Engineer: The target is an ACT domain-containing protein from Thermoprotei: MSVRISDDLRELRFQIKLLPNVGNVYLSIKRVNTRYGEKALLRIFIVHKKGDEEDVFREFLKLEEVRELGMGILTITSSVKEDWKYYIRRIRENLSLLEKVLEVKENE

The starting minibinder is: SSDLREVVVLLYIVAAILRRRGSAERAKRILRRFVRKFAPYMSPEEAEELERIADELLEEFEEEHEERD

Predicted structure:
């Protein structure tokens, strides 16, 4: 999995998986300004070899929903049949440590 | 097997978002569409497993949205 951040820091794009002979599966989150305030557009889509995009899922989220989701995105690498409670706890622990690191950088 | 893992992670993310929206009918439509969108790009065995997982997630949605009292 690779991650790209746009130059304006408004879009994060994860290359999740290569589908051989088809294209690449992406997850993207883009901050957008709307009449109701700033939201995030989450998309799951396939970019085919020819360059056309096929949307699988799209949803507008509040920014706080994206922060909650980020804890899940960074850490799930295992089988579907694993104990979700255990993995969610491990995810929270890792994200809490990351937040502390980010706070230190901001105060420098 | 390992090729299915990343798509399942995406399915869990979609399900988590849909739980916050509270509509079991919408969740059923979207999760089934998700499976249909990926099925052509995987083996029949992988597609069946993805569908089974989606069905389990839908059962959880229906349980969460049933009256408790």
């Amino acid at each position: 999995m690779s991650v790209r951040i746009s130059d304006d820091l408004r879009e994060l794009r994860f290359q999740i998986k290569l589908l051989p002979n088809v294209g690449n599966v992406y997850l993207s989150i883009k901050r957008v300004n709307t009449r109701y305030g700033e939201k995030a557009l989450l998309r799951i889509f396939i970019v085919h070899k020819k360059g056309d995009e096929e949307d699988v899922f799209r949803e507008f989220l509040k920014l706080e929903e994206v922060r909650e989701l980020g804890m899940g995105i960074l850490t799930i690498t295992s089988s579907v049949k694993e104990d979700w409670k255990y993995y969610i706890r491990r995810i929270r622990e890792n994200l809490s440590l990351l937040e502390k690191v980010l706070e230190v950088k901001e105060n420098e | 097997s390992s090729d299915l893992r990343e798509v399942v992670v995406l399915l869990y993310i979609v399900a988590a978002i849909l739980r916050r929206r509270g509509s079991a009918e919408r969740a059923k439509r979207i999760l089934r569409r998700f499976v249909r969108k990926f099925a052509p790009y995987m083996s029949p065995e992988e597609a069946e497993e993805l569908e089974r997982i989606a069905d389990e997630l839908l059962e959880e949605f229906e349980e969460e949205h049933e009256e408790r009292d």

Analyst: Nothing here has been assayed; all structures and effects on binding are a model's predictions.

Engineer: The starting design is our template. The first step puts histidine in place of binder Arg5, which grazes target Ser79, and tryptophan in place of Tyr41, which packs against target Leu19, Val22, Ile46 and His48 and hydrogen-bonds to Glu54. What's that likely to do to binding?

Analyst: Likely diminish it, so the template stays. His5 makes no lasting contact, and Trp41 keeps only Leu19 and Val22. The larger ring may fit poorly, though either change could be responsible.

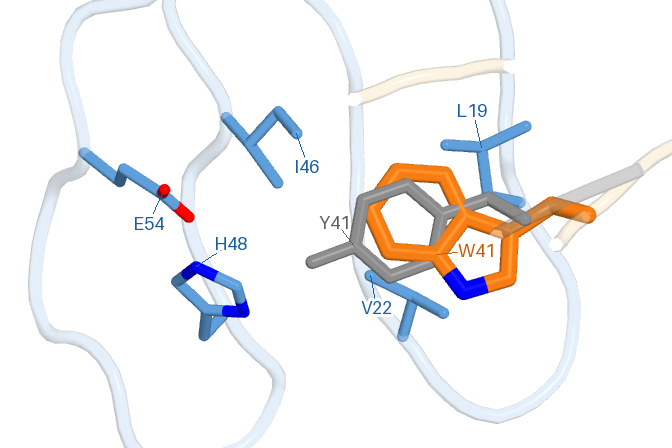
Tryptophan in place of Tyr41 near Leu19, Val22, Ile46, His48 and Glu54, with the old side chain gray, the new one orange and target residues blue. Each close-up shows one of several predicted models, with close polar atoms joined by dashes; the text goes by what most predictions agree on, which may be fewer bonds.

Engineer: Take lysine in place of Arg20, which forms salt bridges with target Glu65 and Glu68, and isoleucine in place of Phe34, which rests on target Val56. Is this variant predicted to bind more strongly?

Analyst: No, it is predicted to bind far more weakly. Lys20 holds only Glu68, while Ile34 still meets Val56. Shorter reach at 20 or less bulk at 34 could explain it.

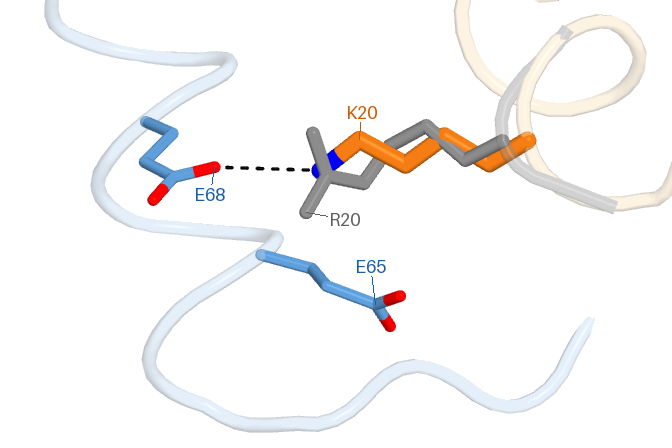
Lysine in place of Arg20, with target Glu65 and Glu68.

Engineer: In helix 1, tyrosine goes in place of Glu6, which touches target Ile16 and pairs with Lys17, and tryptophan in place of Arg19, which has no steady partner. Is affinity likely to rise or fall?

Analyst: Likely to fall. The binder shifts, Trp19 meets target Arg92, and Tyr6 keeps only Ile16. Losing the charge pair with Lys17 may contribute.

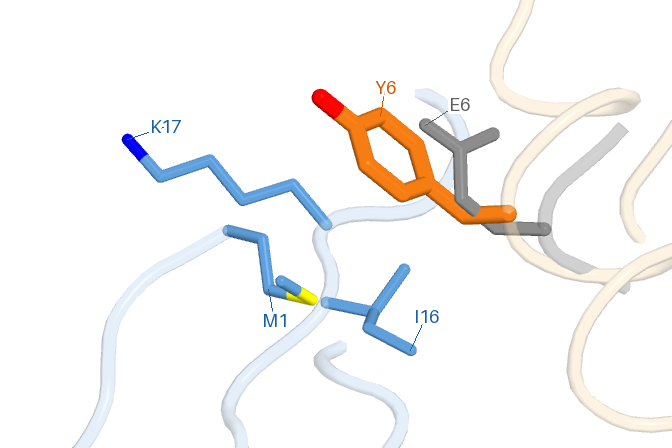
Tyrosine in place of Glu6, with target Met1, Ile16 and Lys17.

Engineer: What about glutamate in place of Arg5, beside target Ser79, with alanine in place of Phe34, on target Val56?

Analyst: Predicted binding drops sharply, and the binder cannot be placed reliably. Removing the ring may leave a hydrophobic gap, but the charge reversal could also matter.

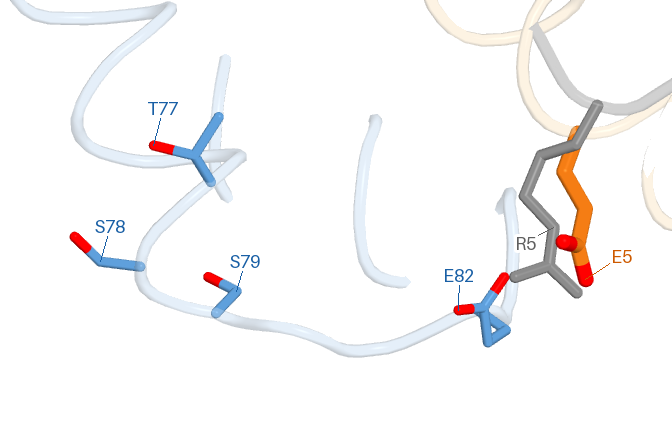
Glutamate in place of Arg5, with target Thr77, Ser78, Ser79 and Glu82.

Engineer: Helix 2 gets asparagine in place of Ile30, which lies against target Phe57, and arginine in place of Phe38, which covers target Val25 and Val56. Is stronger binding predicted?

Analyst: No, it is expected to be much weaker, with no trustworthy binding position. Both changes bring polar groups to hydrophobic surfaces, where shedding water is probably costly.

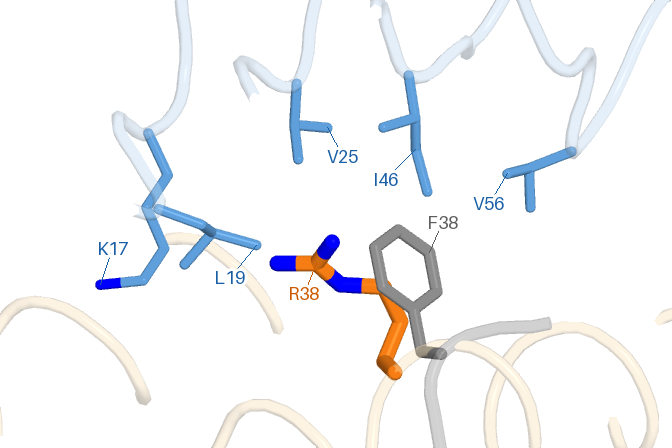
Arginine in place of Phe38, with target Lys17, Leu19, Val25, Ile46 and Val56.

Engineer: Assess leucine in place of both Tyr12, which has no stable contact, and Tyr41, the loop residue nestled among target Leu19, Val22, Ile46 and His48.

Analyst: Likely to lose affinity. Leu12 finds no partner, and Leu41 touches target Leu18 and Val22 but cannot hydrogen-bond to Glu54. Binder Asp3 and Glu6 also lose their salt bridges to target Lys17. Leucine may cover tyrosine's site less well.

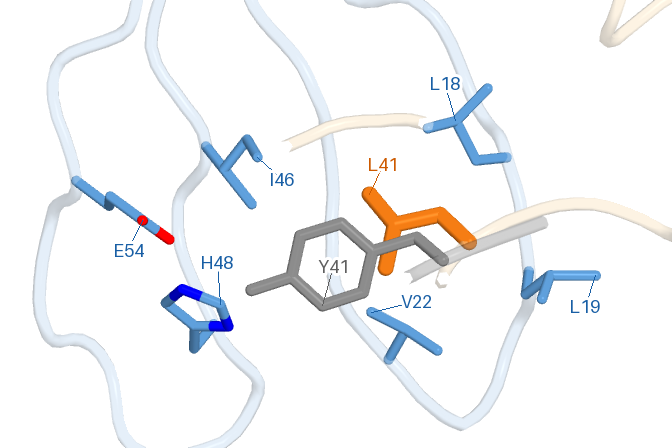
Leucine in place of Tyr41, with target Leu18, Leu19, Val22, Ile46, His48 and Glu54.

Engineer: Now glutamine in place of Arg5, near target Ser79, and serine in place of Arg33, which hydrogen-bonds to the backbone of target Val56. What's the likely effect?

Analyst: Binding is predicted to weaken. Neither new residue holds the target, and the salt bridges to target Lys17 disappear. Serine is probably too short to reach that backbone, though its share of the loss is unclear.

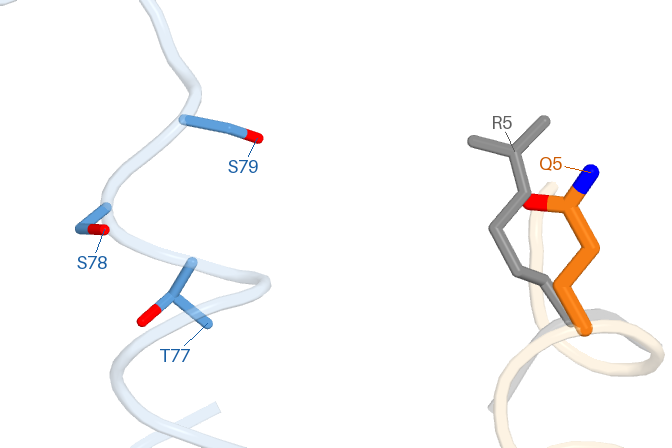
Glutamine in place of Arg5, with target Thr77, Ser78 and Ser79.

Engineer: Is methionine in place of Arg19, which makes no regular contact, predicted to strengthen binding?

Analyst: No, it is expected to weaken it. Met19 has no partner either, yet binder Glu6 loses target Lys17 and Tyr41 loses its bond to target Glu54. Local contacts don't explain this.

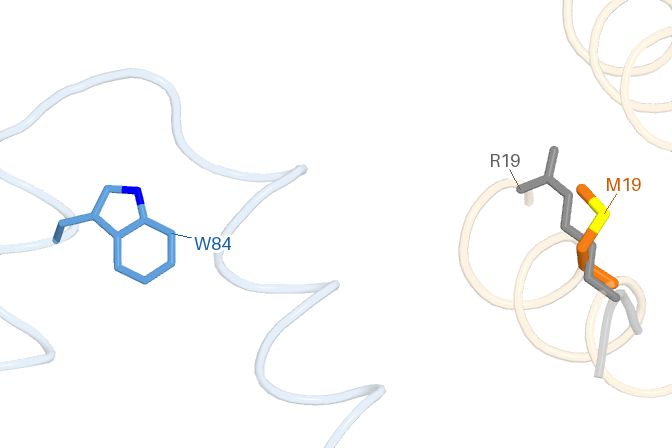
Methionine in place of Arg19, with target Trp84.

Engineer: Consider tyrosine in place of Phe38, on target Val25 and Val56, and phenylalanine in place of Tyr41, bonded to target Glu54. Gain or loss?

Analyst: A large loss of affinity is predicted, with no dependable docking position. One change adds a hydroxyl at a hydrophobic patch and the other removes a hydrogen-bonding one; either might be costly.

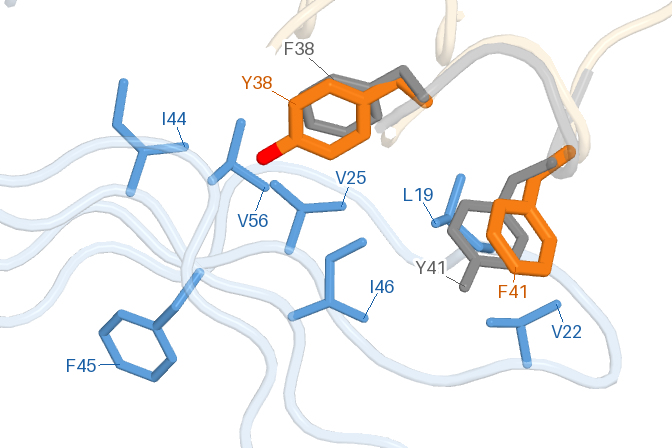
Tyrosine in place of Phe38 and phenylalanine in place of Tyr41, overlaid on the template's pose, with target Leu19, Val22, Val25, Ile44, Phe45, Ile46 and Val56.

Engineer: What's likely with alanine in place of Val9, which packs against target Ile76, and arginine in place of Ile30, against target Phe57?

Analyst: Binding is predicted to improve, and both changes enter the template. Ala9 only brushes Ile76. Arg30 still lies on Phe57, while adding a hydrogen bond to the target's Arg58 backbone and a salt bridge to Glu59, which binder Arg26 gives up. Binder Leu18 and Phe34 also settle against Phe57. Arginine's greasy stem and charged tip plausibly suit this spot, but the credit can't be divided.

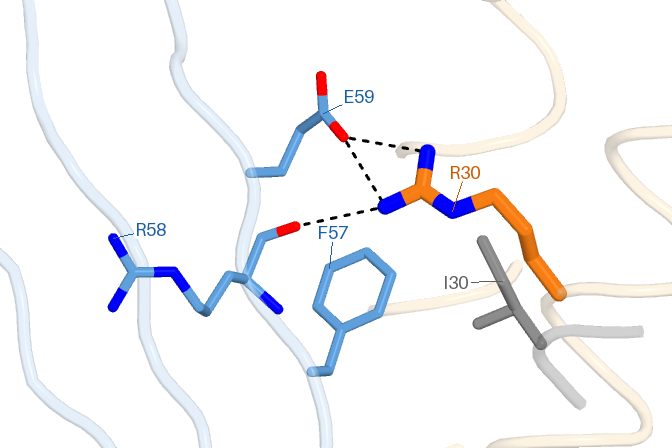
Arginine in place of Ile30, with target Phe57, Arg58 and Glu59.

Engineer: On that template, take aspartate in place of Glu6, which contacts target Ile16 and Lys17, and glycine in place of Ile13, now against target Ile73. Is tighter binding predicted?

Analyst: No, in the model it appears far weaker. Asp6 keeps the salt bridge but leaves Ile16, Gly13 loses Ile73, and binder Ile17 slips off target Leu42 and Leu61. Glycine removes packing and may loosen the helix, making it the likelier cause.

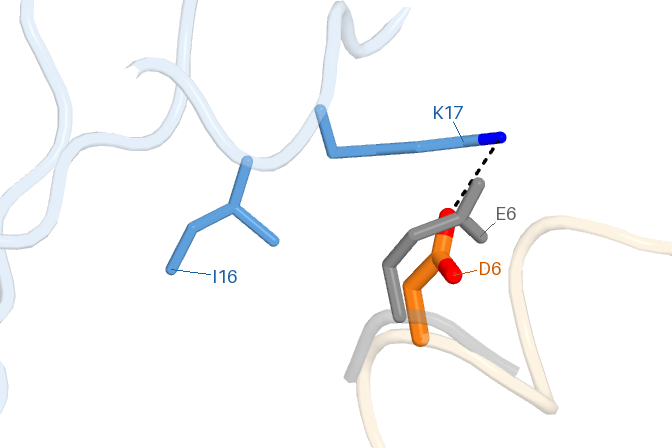
Aspartate in place of Glu6, with target Ile16 and Lys17.

Engineer: Is histidine in place of Tyr12, which still lacks a steady partner, likely to gain or lose affinity?

Analyst: Likely neither, so the template stays. His12 is just as unengaged, suggesting a peripheral position.

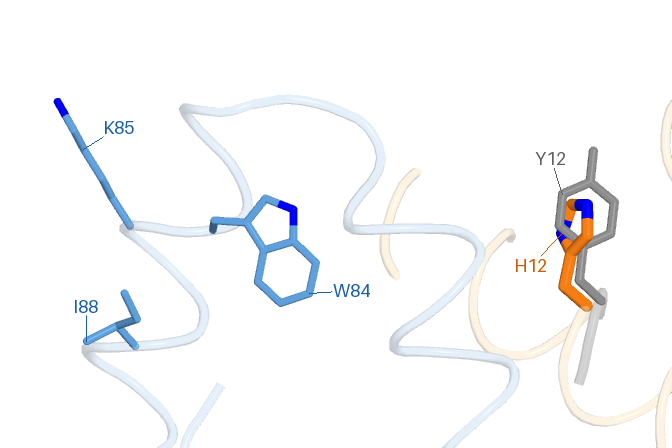
Histidine in place of Tyr12, with target Trp84, Lys85 and Ile88.

Engineer: What's arginine in place of Phe38, over target Val25 and Val56, likely to do by itself?

Analyst: Likely diminish binding greatly. Arg38 only skims target Lys17, Leu19 and Val25. A positive charge seems ill suited to this hydrophobic patch beside a lysine, and may be enough to explain the earlier loss alongside Asn30.

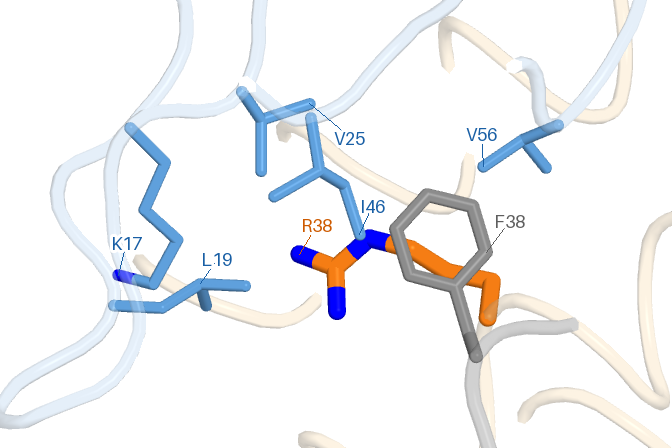
Arginine in place of Phe38, with target Lys17, Leu19, Val25, Ile46 and Val56.

Engineer: Is arginine in place of Lys37, which leans on target Val56, predicted to bind more strongly?

Analyst: No, it appears comparable and isn't kept. Arg37 retains Val56 and pairs with target Glu54, while binder Arg20 loses target Glu68. These may offset each other.

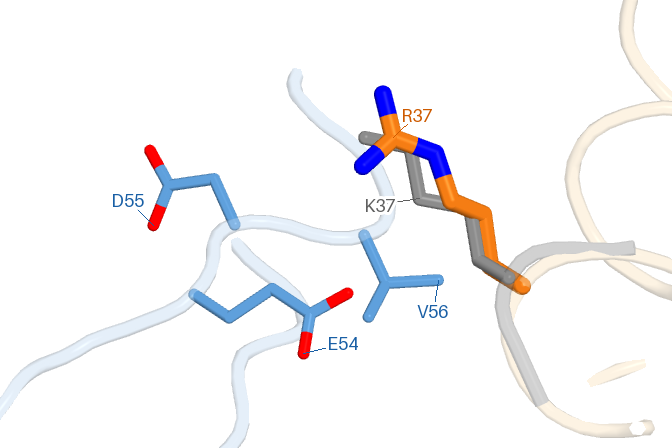
Arginine in place of Lys37, with target Glu54, Asp55 and Val56.

Engineer: Assess lysine in place of Tyr12, the helix 1 residue without a firm contact.

Analyst: Predicted affinity holds, and tyrosine stays. Lys12 reaches target Ile76 to no evident benefit, again suggesting a tolerant position.

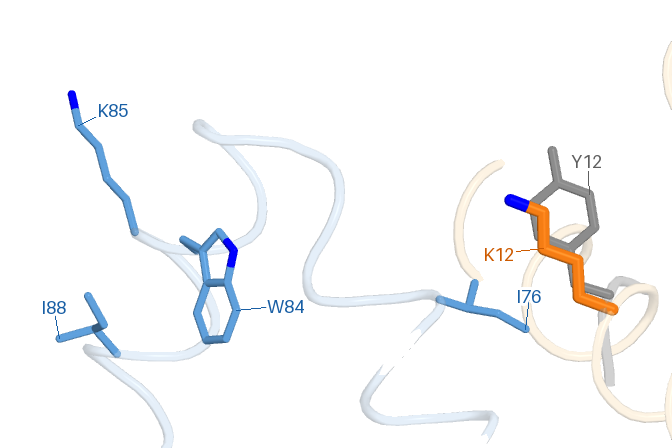
Lysine in place of Tyr12, with target Ile76, Trp84, Lys85 and Ile88.

Engineer: Next is leucine in place of Arg21, a loop residue that pairs with target Glu59 and Glu65 and hydrogen-bonds to the Phe60 backbone. What's that likely to do?

Analyst: Likely nothing, and the template stands. Leu21 loses all those interactions. Perhaps they are exposed enough that water replaces them cheaply.

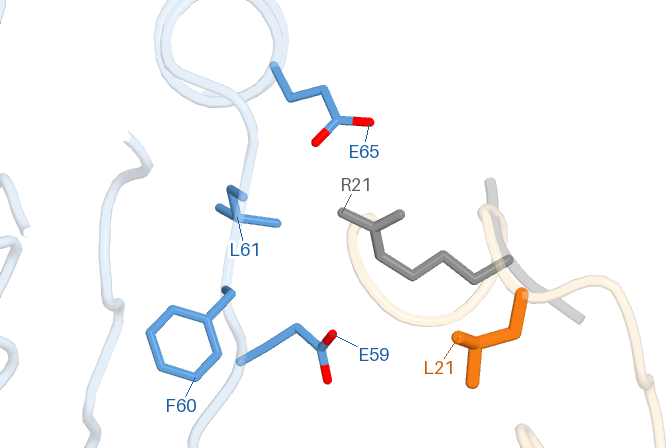
Leucine in place of Arg21, with target Glu59, Phe60, Leu61 and Glu65.

Engineer: Does tyrosine in place of binder Glu56, in helix 3 with no steady target contact, raise predicted affinity?

Analyst: No, it appears comparable and isn't adopted. Tyr56 doesn't engage either, probably because it lies outside the binding surface.

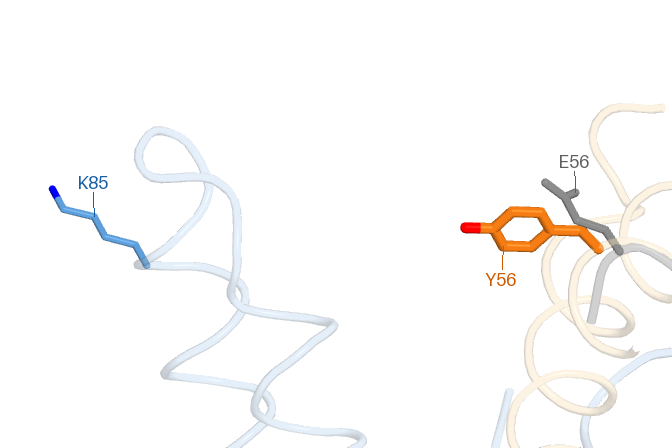
Tyrosine in place of Glu56, with target Lys85.

Engineer: Is methionine in place of Phe38, on target Val25 and Val56, likely to gain or lose affinity?

Analyst: Likely to gain, and it joins the template. Met38 keeps Val56 but not Val25, and binder Phe34 leaves target Phe57, so the contacts don't explain the improvement. A flexible nonpolar chain may fit more easily than a ring, without arginine's charge.

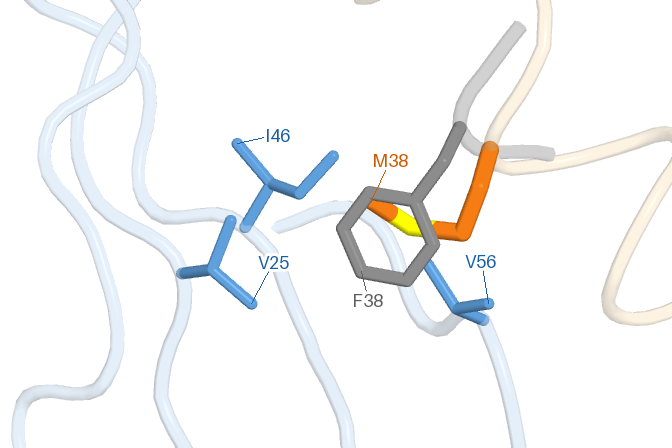
Methionine in place of Phe38, with target Val25, Ile46 and Val56.

Engineer: What's arginine in place of Pro40, a loop residue with no lasting contact, likely to do?

Analyst: Likely nothing, so proline stays. Arg40 pairs with target Glu54, but binder Arg30 stops packing on target Phe57. Another peripheral salt bridge seems to bring no net benefit.

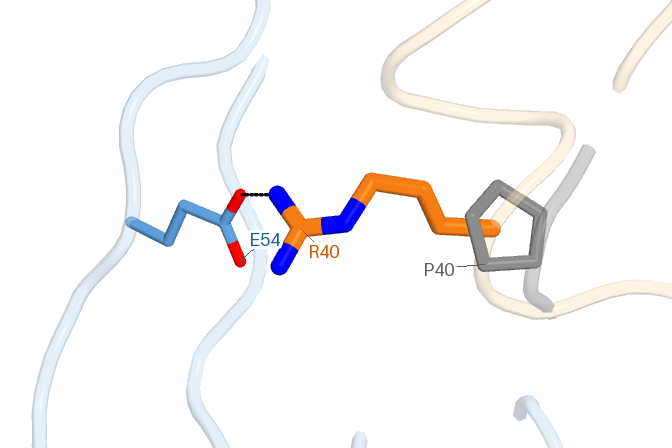
Arginine in place of Pro40, with target Glu54.

Engineer: Which design is best overall?

Analyst: The one carrying Ala9, Arg30 and Met38, confidently placed and predicted to bind better than the start: SSDLREVVALLYIVAAILRRRGSAERAKRRLRRFVRKMAPYMSPEEAEELERIADELLEEFEEEHEERD

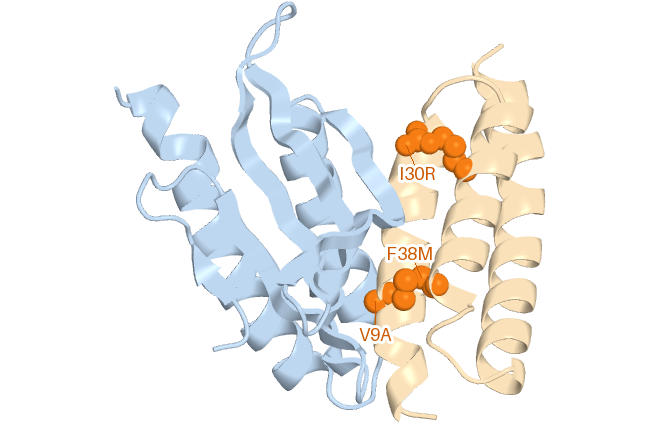
The final complex, with the target pale blue, the binder pale orange and side chains that differ from the start as orange spheres.

Engineer: What does this target want from a binder?

Analyst: The predictions favor hydrophobic coverage of its strands. Binder Leu10 meets target Ile16 and Ile44; Val14, Ile17 and Leu18 gather around target Phe57; and Phe34 and Met38 cover target Val56. Ile13 adds packing on the target's helical Ile73. Of these, only position 38 was changed alone, and it prefers flexible, nonpolar methionine.

At the margins, they favor side chains that both pack and bond: Arg30 along target Phe57 to Glu59, and Tyr41 among target Leu19, Val22, Ile46 and His48, bonded to Glu54. Binder Asp3 supplies an acidic partner for target Lys17.

Avoid arginine at 38 and methionine at 19. Paired changes also argue, less firmly, against glycine at 13, shrinking Phe34 or replacing Tyr41. Binder positions 12, 21 and 56 tolerate the changes tried, and extra salt bridges to target Glu54 bring no predicted gain.